An arginine near the C-terminus of the target, the energy transducer TonB from the Chryseobacterium group, sits in a strand where both its backbone and its side chain meet the binder. That binder is a miniprotein of 81 residues.

Target sequence: MKIKITLIGLLLSIISYAQELPTTGVQTYSQNTKESKTNNNKVYTDVEQAPEFPGGINAFRKKFAENLDLSKIEAKGVVSSELSFTIEKDGTLTDLKAEGKNAQFNSSVIAAVKSIKMKWIPGKMDGGYVRSTFKMPLRMAFE

Starting binder: QRPDLYAFRYRRAREGEAPPIFPFWRSADRGEPVPDWDETLSPEELARARRLLERLAAESEDPDDLPVILQPGGALLQFVP

The arginine is R139. The binder's fourth strand and the loop after it pair with the target backbone at P137, R139 and A141, while binder L77 and F79 reach between that strand and the target helix carrying F64 and A65. The binder's own helix lies along target V78 and the terminal E143.

All structures and outcomes here are computed, by predicting each complex and assessing its interface, and none is measured. Each step alters the best design so far, called the parent, and is compared with it.

## Step 1: R55Y/L77M

Binder R55, in the helix, hydrogen-bonds to the backbone of target F142, and L77 nestles among target F64, A65, L68 and M140. The variant ranks far worse. It cannot be placed on the target with confidence, so neither change can be singled out.

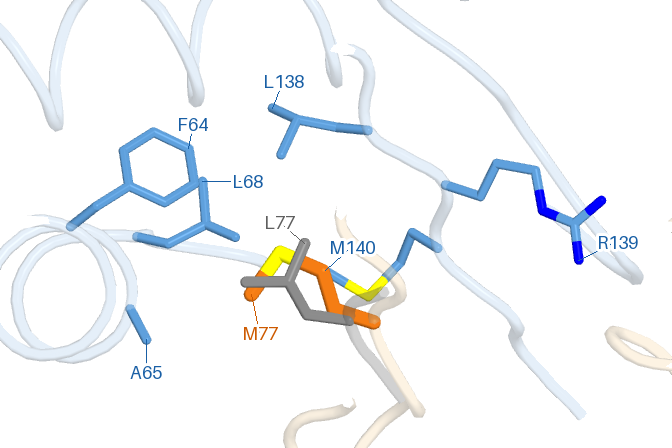
L77M overlaid on the parent's pose, with the old side chain gray, the new one orange, and target F64, A65, L68, L138, R139 and M140 blue. Dashes in these pictures mark polar contacts in a single prediction; only those that persist from model to model count as bonds in the text.

## Step 2: R51A/Q78R

Helix residue R51 forms a salt bridge with target E143, while Q78 in the fourth strand holds target R139 through both backbone and side chain. Replacing them is predicted to diminish binding sharply. No reliable pose emerges, though a lost salt bridge and a positive charge beside R139 are both plausible costs.

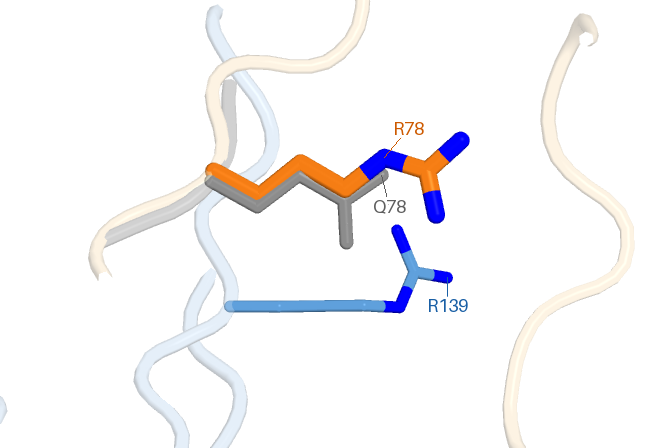
Q78R beside target R139.

## Step 3: R48L/F79W

R48 in the binder helix also pairs with target E143, and F79 rests against target R61, F64, M136 and L138. These changes are predicted to destabilize the complex greatly. The pose shifts: W79 leaves F64 and meets target L7, and binder V80 loses target L138. L48 still touches E143 but has no charge to offer. The larger ring may fit poorly, although its effect is not isolated.

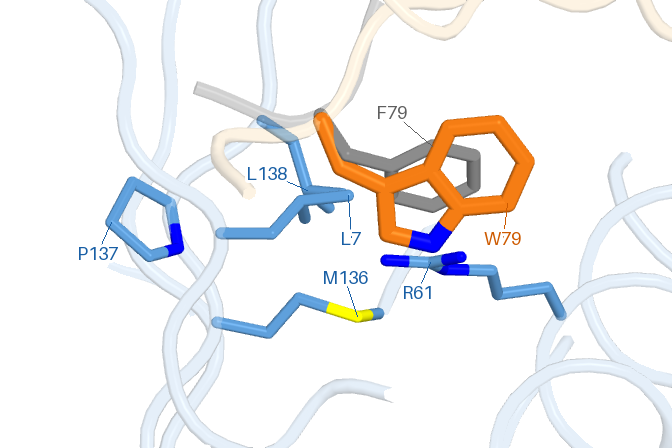
F79W in the new pose, with target L7, R61, M136, P137 and L138.

## Step 4: R48N

The same arginine, salt-bridged to target E143, now changes alone. The ranking is essentially unchanged, and the parent stays. N48 hydrogen-bonds to E143, which suggests that a neutral polar contact can stand in for this charge pair.

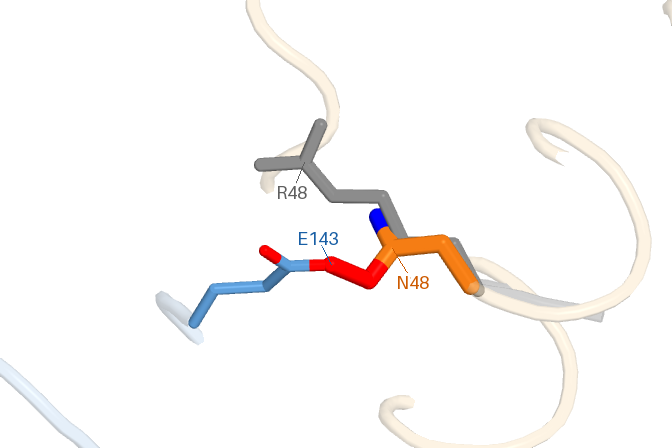
R48N next to target E143.

## Step 5: L52F/F79W

Helix residue L52 lies against target A141 and E143, and F79 sits between the target's helix and strand. With both enlarged, the design ranks far worse. Its placement is too uncertain to read contacts from. Crowding is a reasonable guess, and both variants carrying W79 fare badly, but each includes a second change.

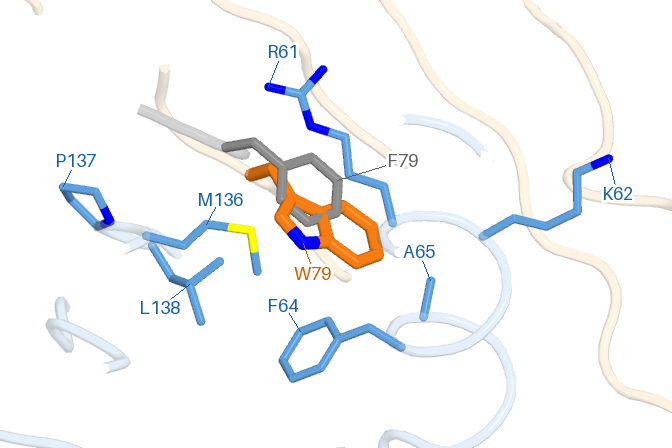
F79W on the parent's pose, among target R61, K62, F64, A65, M136, P137 and L138.

## Step 6: E59A/L77E

E59 in the binder helix touches target V78, while L77 occupies the pocket around target F64 and M140. Predicted binding is greatly diminished, and no dependable pose is found. Burying a carboxylate among nonpolar side chains is usually costly, making L77E the likelier cause, though E59A may contribute.

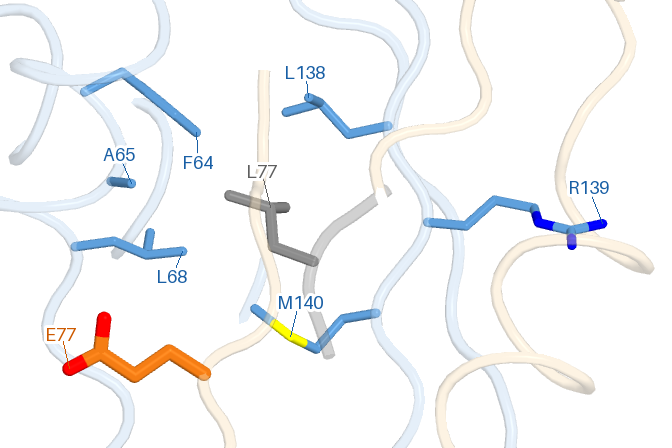
L77E on the parent's pose, with target F64, A65, L68, L138, R139 and M140.

## Step 7: R2N

R2, in the binder's N-terminal loop, has no steady contact with the target in this parent. The variant ranks about level and is not kept. Asparagine finds no lasting partner either, so the interface probably has little to gain or lose.

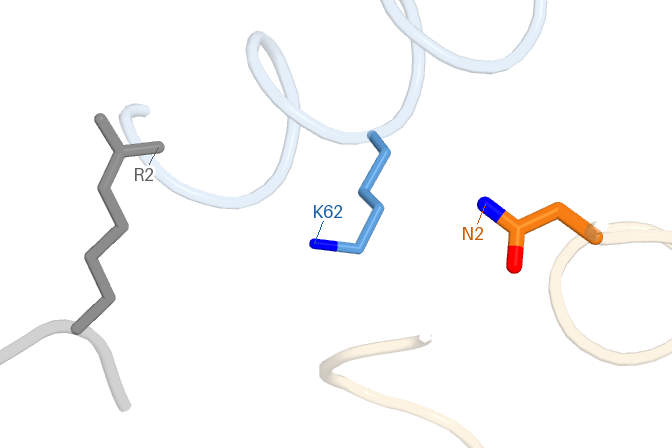
R2N in the new pose, with target K62.

## Step 8: E59Y

Tyrosine replaces the helix glutamate that leans on target V78. The predicted stability of the complex stays about the same, so the parent is retained. Y59 touches target V78 and R139 and makes a backbone hydrogen bond with R139, while binder L56 loses its own. The gain and loss may simply cancel.

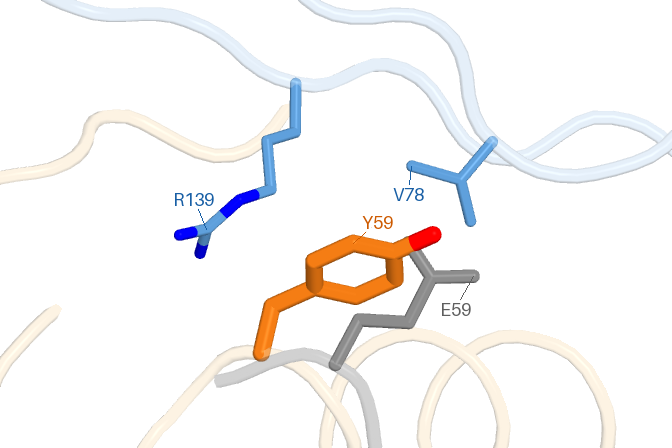
E59Y alongside target V78 and R139.

## Step 9: L56K/A75L

From the helix, L56 contacts target V78, R139 and A141, and from the fourth strand, A75 meets target M140 and F142. The pair is predicted to destabilize the complex severely, leaving no trustworthy pose. Lysine would bring a like charge toward R139, and leucine may be too large for alanine's space; either could be responsible.

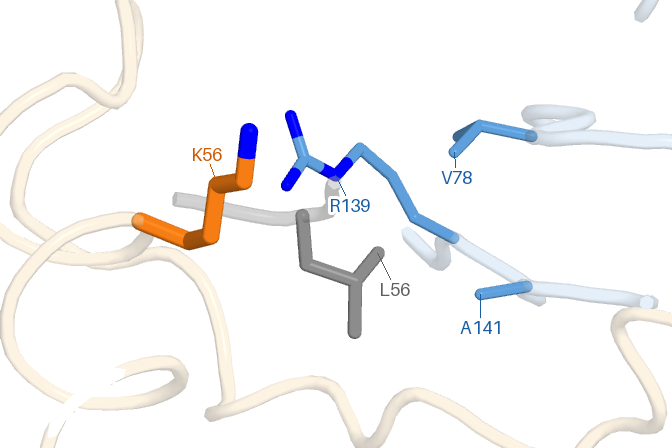
L56K on the parent's pose, near target V78, R139 and A141.

## Step 10: L46R

L46 sits in the binder helix without any regular target contact. Arginine here ranks better, and this design becomes the parent. R46 makes no steady contact either, so the interface does not explain the gain. A charged side chain may just suit this part of the helix better.

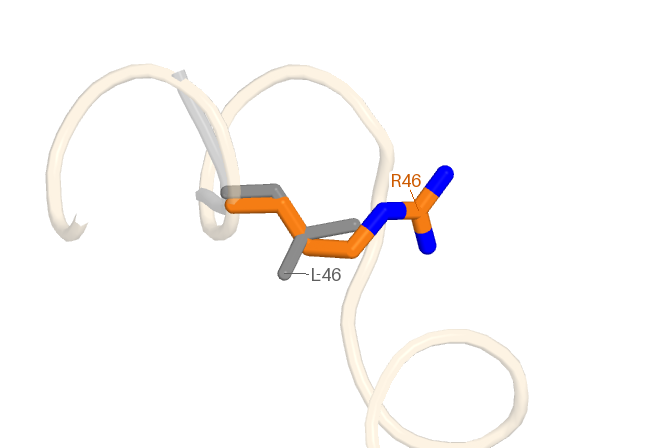
L46R, with no target residue close enough to be drawn.

## Step 11: R51A

This change trims binder R51, the salt-bridge partner of target E143, to a methyl group. It is predicted to diminish binding. A51 no longer reaches the target, and although binder R48 picks up a salt bridge with E143, that apparently does not make up for the loss.

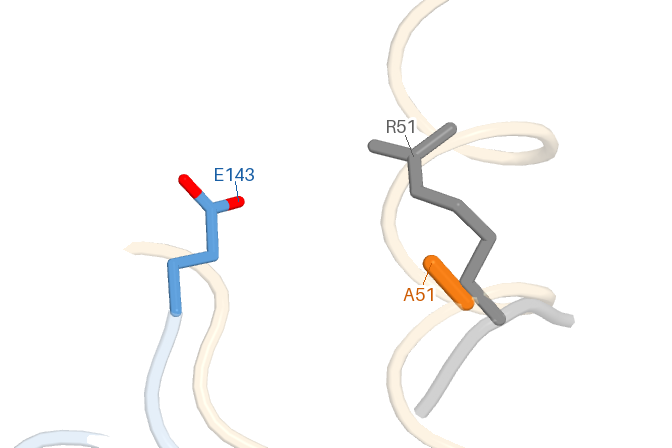
R51A and target E143.

## Step 12: R51D

Next, the arginine paired with target E143 has its charge reversed. The design ranks worse than the parent. D51 holds no steady contact, while binder A75 gains one with target M140. Repulsion is possible, but since neutral alanine also loses ground, the missing salt bridge is the simpler explanation.

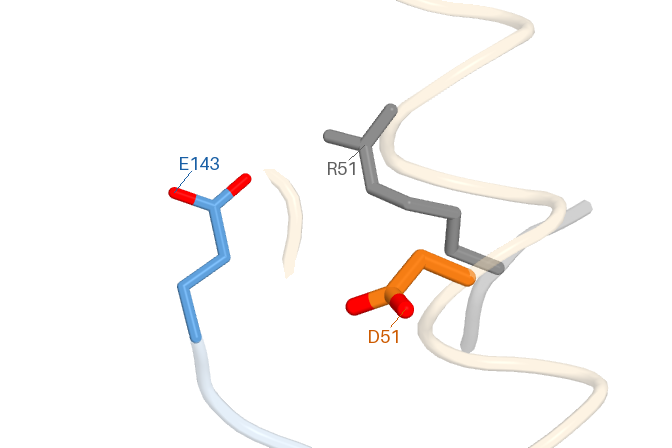
R51D and target E143.

## Step 13: R26F/R51F

R26, in the binder's second strand, only grazes target K62, and R51 bridges to target E143. Two phenylalanines in their place are predicted to destabilize the complex. F26 has no lasting contact, F51 just brushes E143, and binder W25 and S27 let go of K62. Binder R48 gains a salt bridge with E143 and A75 meets target M140. The result fits a preference for arginine at binder position 51, though the losses at K62 may also count.

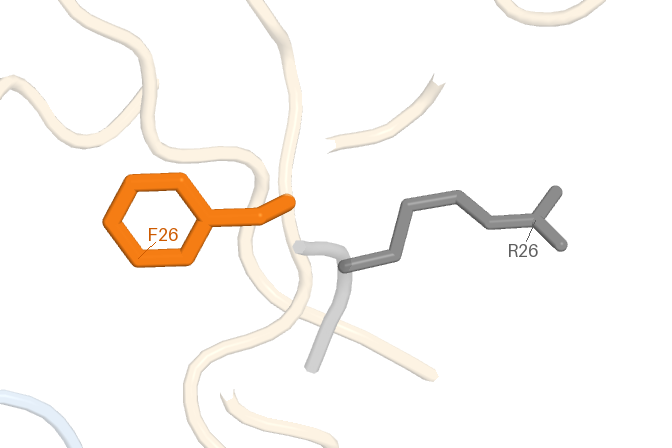
R26F in the new pose, with no target residue near enough to show.

## Step 14: L52I

Binder L52, against target A141 and E143, is exchanged for its isomer. The design ranks far worse. I52 keeps both neighbors and adds target F142, and binder R48 and A75 make the same gains as in the previous step, but L56 loses its backbone hydrogen bond with target R139. Branching closer to the backbone may alter how the helix seats, although the contacts hardly explain so large a drop.

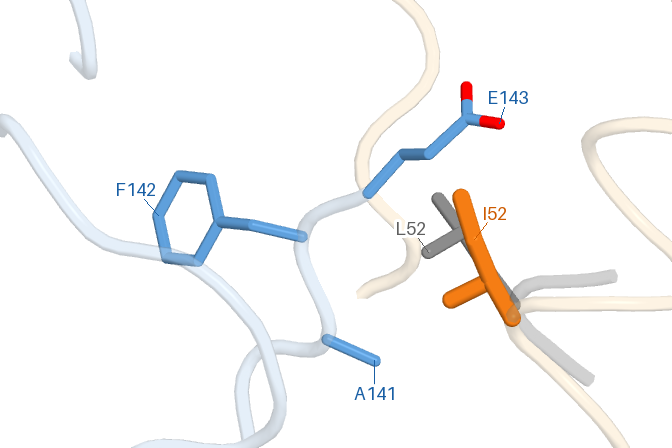
L52I in the new pose, with target A141, F142 and E143.

## Step 15: I69V/Q71F

Both positions lie in the binder's third strand. I69 touches target A65, while Q71 hydrogen-bonds to the A65 backbone and lies against target L70 and M140. Together the changes are predicted to boost binding, and both are carried forward.

V69 keeps A65, and F71 trades the hydrogen bond for contact across target A65, L68, L70 and M140. Binder D62 gains a salt bridge with target R139 and L77 reaches target L138, while S27 loses a backbone hydrogen bond with target K62. An aromatic ring plausibly covers this nonpolar patch better than an amide, but the credit belongs to the pair.

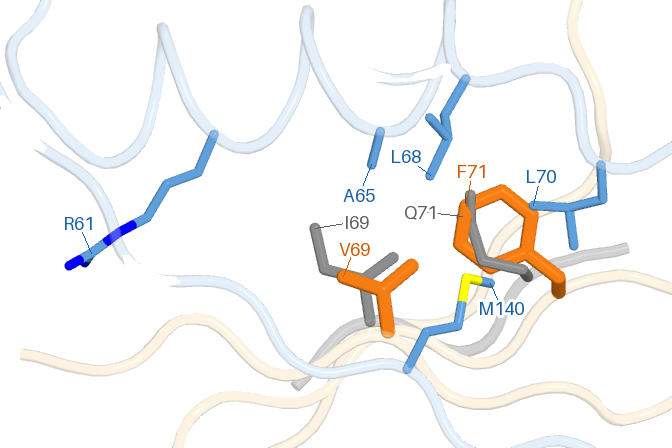
Q71F and I69V with target R61, A65, L68, L70 and M140.

## Step 16: L52H/L76P

In this parent, L52 contacts target A141, F142 and E143, and L76 pairs backbone to backbone with A141. The variant is predicted to destabilize the complex heavily, and its position is unresolved. Proline lacks the amide hydrogen used in strand pairing, and histidine puts a polar ring where even isoleucine does poorly, so both are suspect.

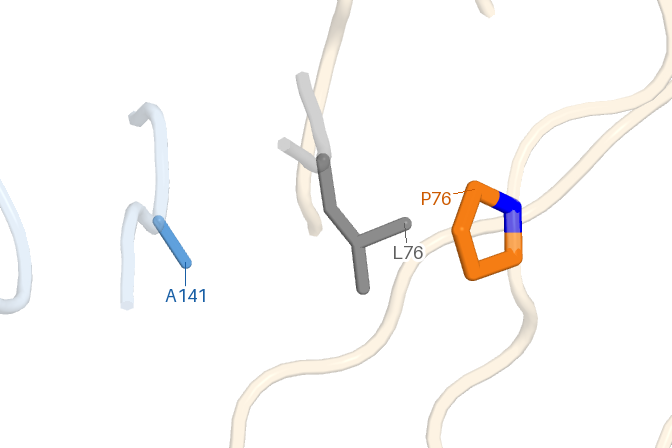
L76P on the parent's pose, opposite target A141.

## Step 17: L5A/L77M

Binder loop residue L5 rests on target A65 and E66, and L77 is surrounded by target F64, A65, L68, L138 and M140. The design ranks far below the parent. A5 falls out of contact, binder R2 no longer lies against E66, and M77 keeps the pocket except for L138. Both methionine variants do badly, hinting that leucine's shape fits better, but neither tests it alone.

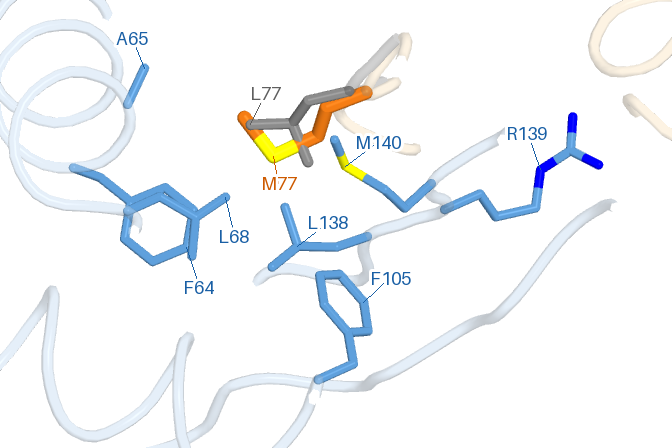
L77M among target F64, A65, L68, F105, L138, R139 and M140.

## Step 18: R2E/F71V

Binder R2 now forms a salt bridge with target E66, and F71 spans target A65, L68, L70 and M140. Changing both is predicted to diminish binding greatly. E2 has no steady partner, and V71 reaches only L70. The pose shifts, and binder D62 loses target R139, although A75 and V80 gain target M140 and L138, respectively. Both an acid near E66 and an uncovered nonpolar patch could contribute.

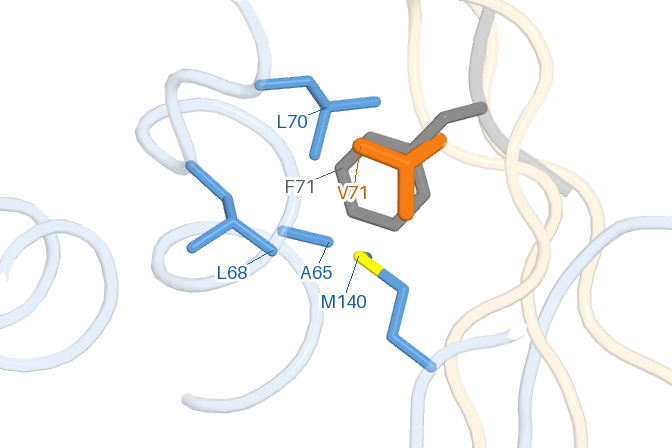
F71V in the new pose, with target A65, L68, L70 and M140.

## Step 19: F24W/L66M

F24 in the binder's second strand touches target N58, while L66 in the third has no steady target contact. The pair is predicted to stabilize the complex and is kept. W24 still meets N58, and M66 stays out of the interface.

Elsewhere, binder E59 swaps target V78 for a salt bridge with target R139, and V80 gains target L138. Binder R55 and S60 lose hydrogen bonds to target F142 and R139, respectively, and R9 approaches the like charge of target R61. These mixed adjustments give no clear reason for the gain.

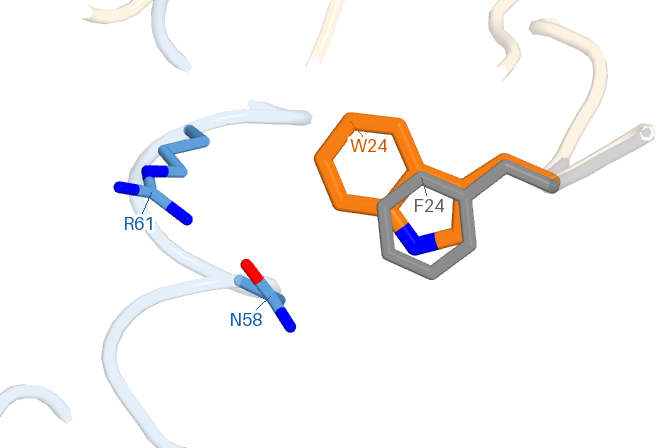
F24W with target N58 and R61.

## The resulting design

The best design comes from step 19. It carries F24W/L46R/L66M/I69V/Q71F, ranks far better than the start, and has a confidently predicted interface.

Final binder: QRPDLYAFRYRRAREGEAPPIFPWWRSADRGEPVPDWDETLSPEERARARRLLERLAAESEDPDDMPVVLFPGGALLQFVP

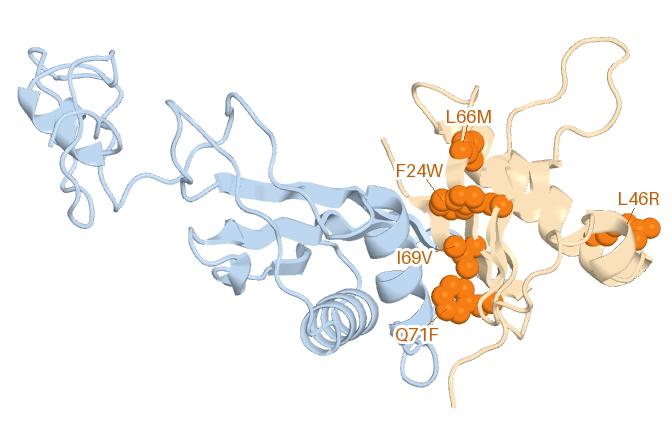
The whole final complex, with the target pale blue, the binder pale orange, and side chains that differ from the start as orange spheres.

The predictions favor a binder that extends the target's strand, with the backbones of binder L76, Q78 and V80 paired to target A141, R139 and P137. Beside that pairing, they favor well-fitted nonpolar side chains: leucine at binder position 77 and phenylalanine at 79 between the target's helix and strand, and phenylalanine at 71, introduced together with valine at 69, over target L68, L70 and M140.

On the binder helix, the clearest single-change evidence supports leucine over isoleucine at 52 and arginine at 51, even though the R51 salt bridge is not among the final contacts. L56 covers target V78 and A141, while position 48 tolerates asparagine and 59 tolerates tyrosine. R46 and the W24/M66 pair are favored for reasons the contacts leave open.

The warnings come mostly from paired changes and are less certain. The predictions disfavor designs with proline in the pairing strand, an acid in the pocket at binder position 77, positive charge at 56 or 78 facing target R139, a small side chain at 71, or extra bulk at 52, 75 or 79.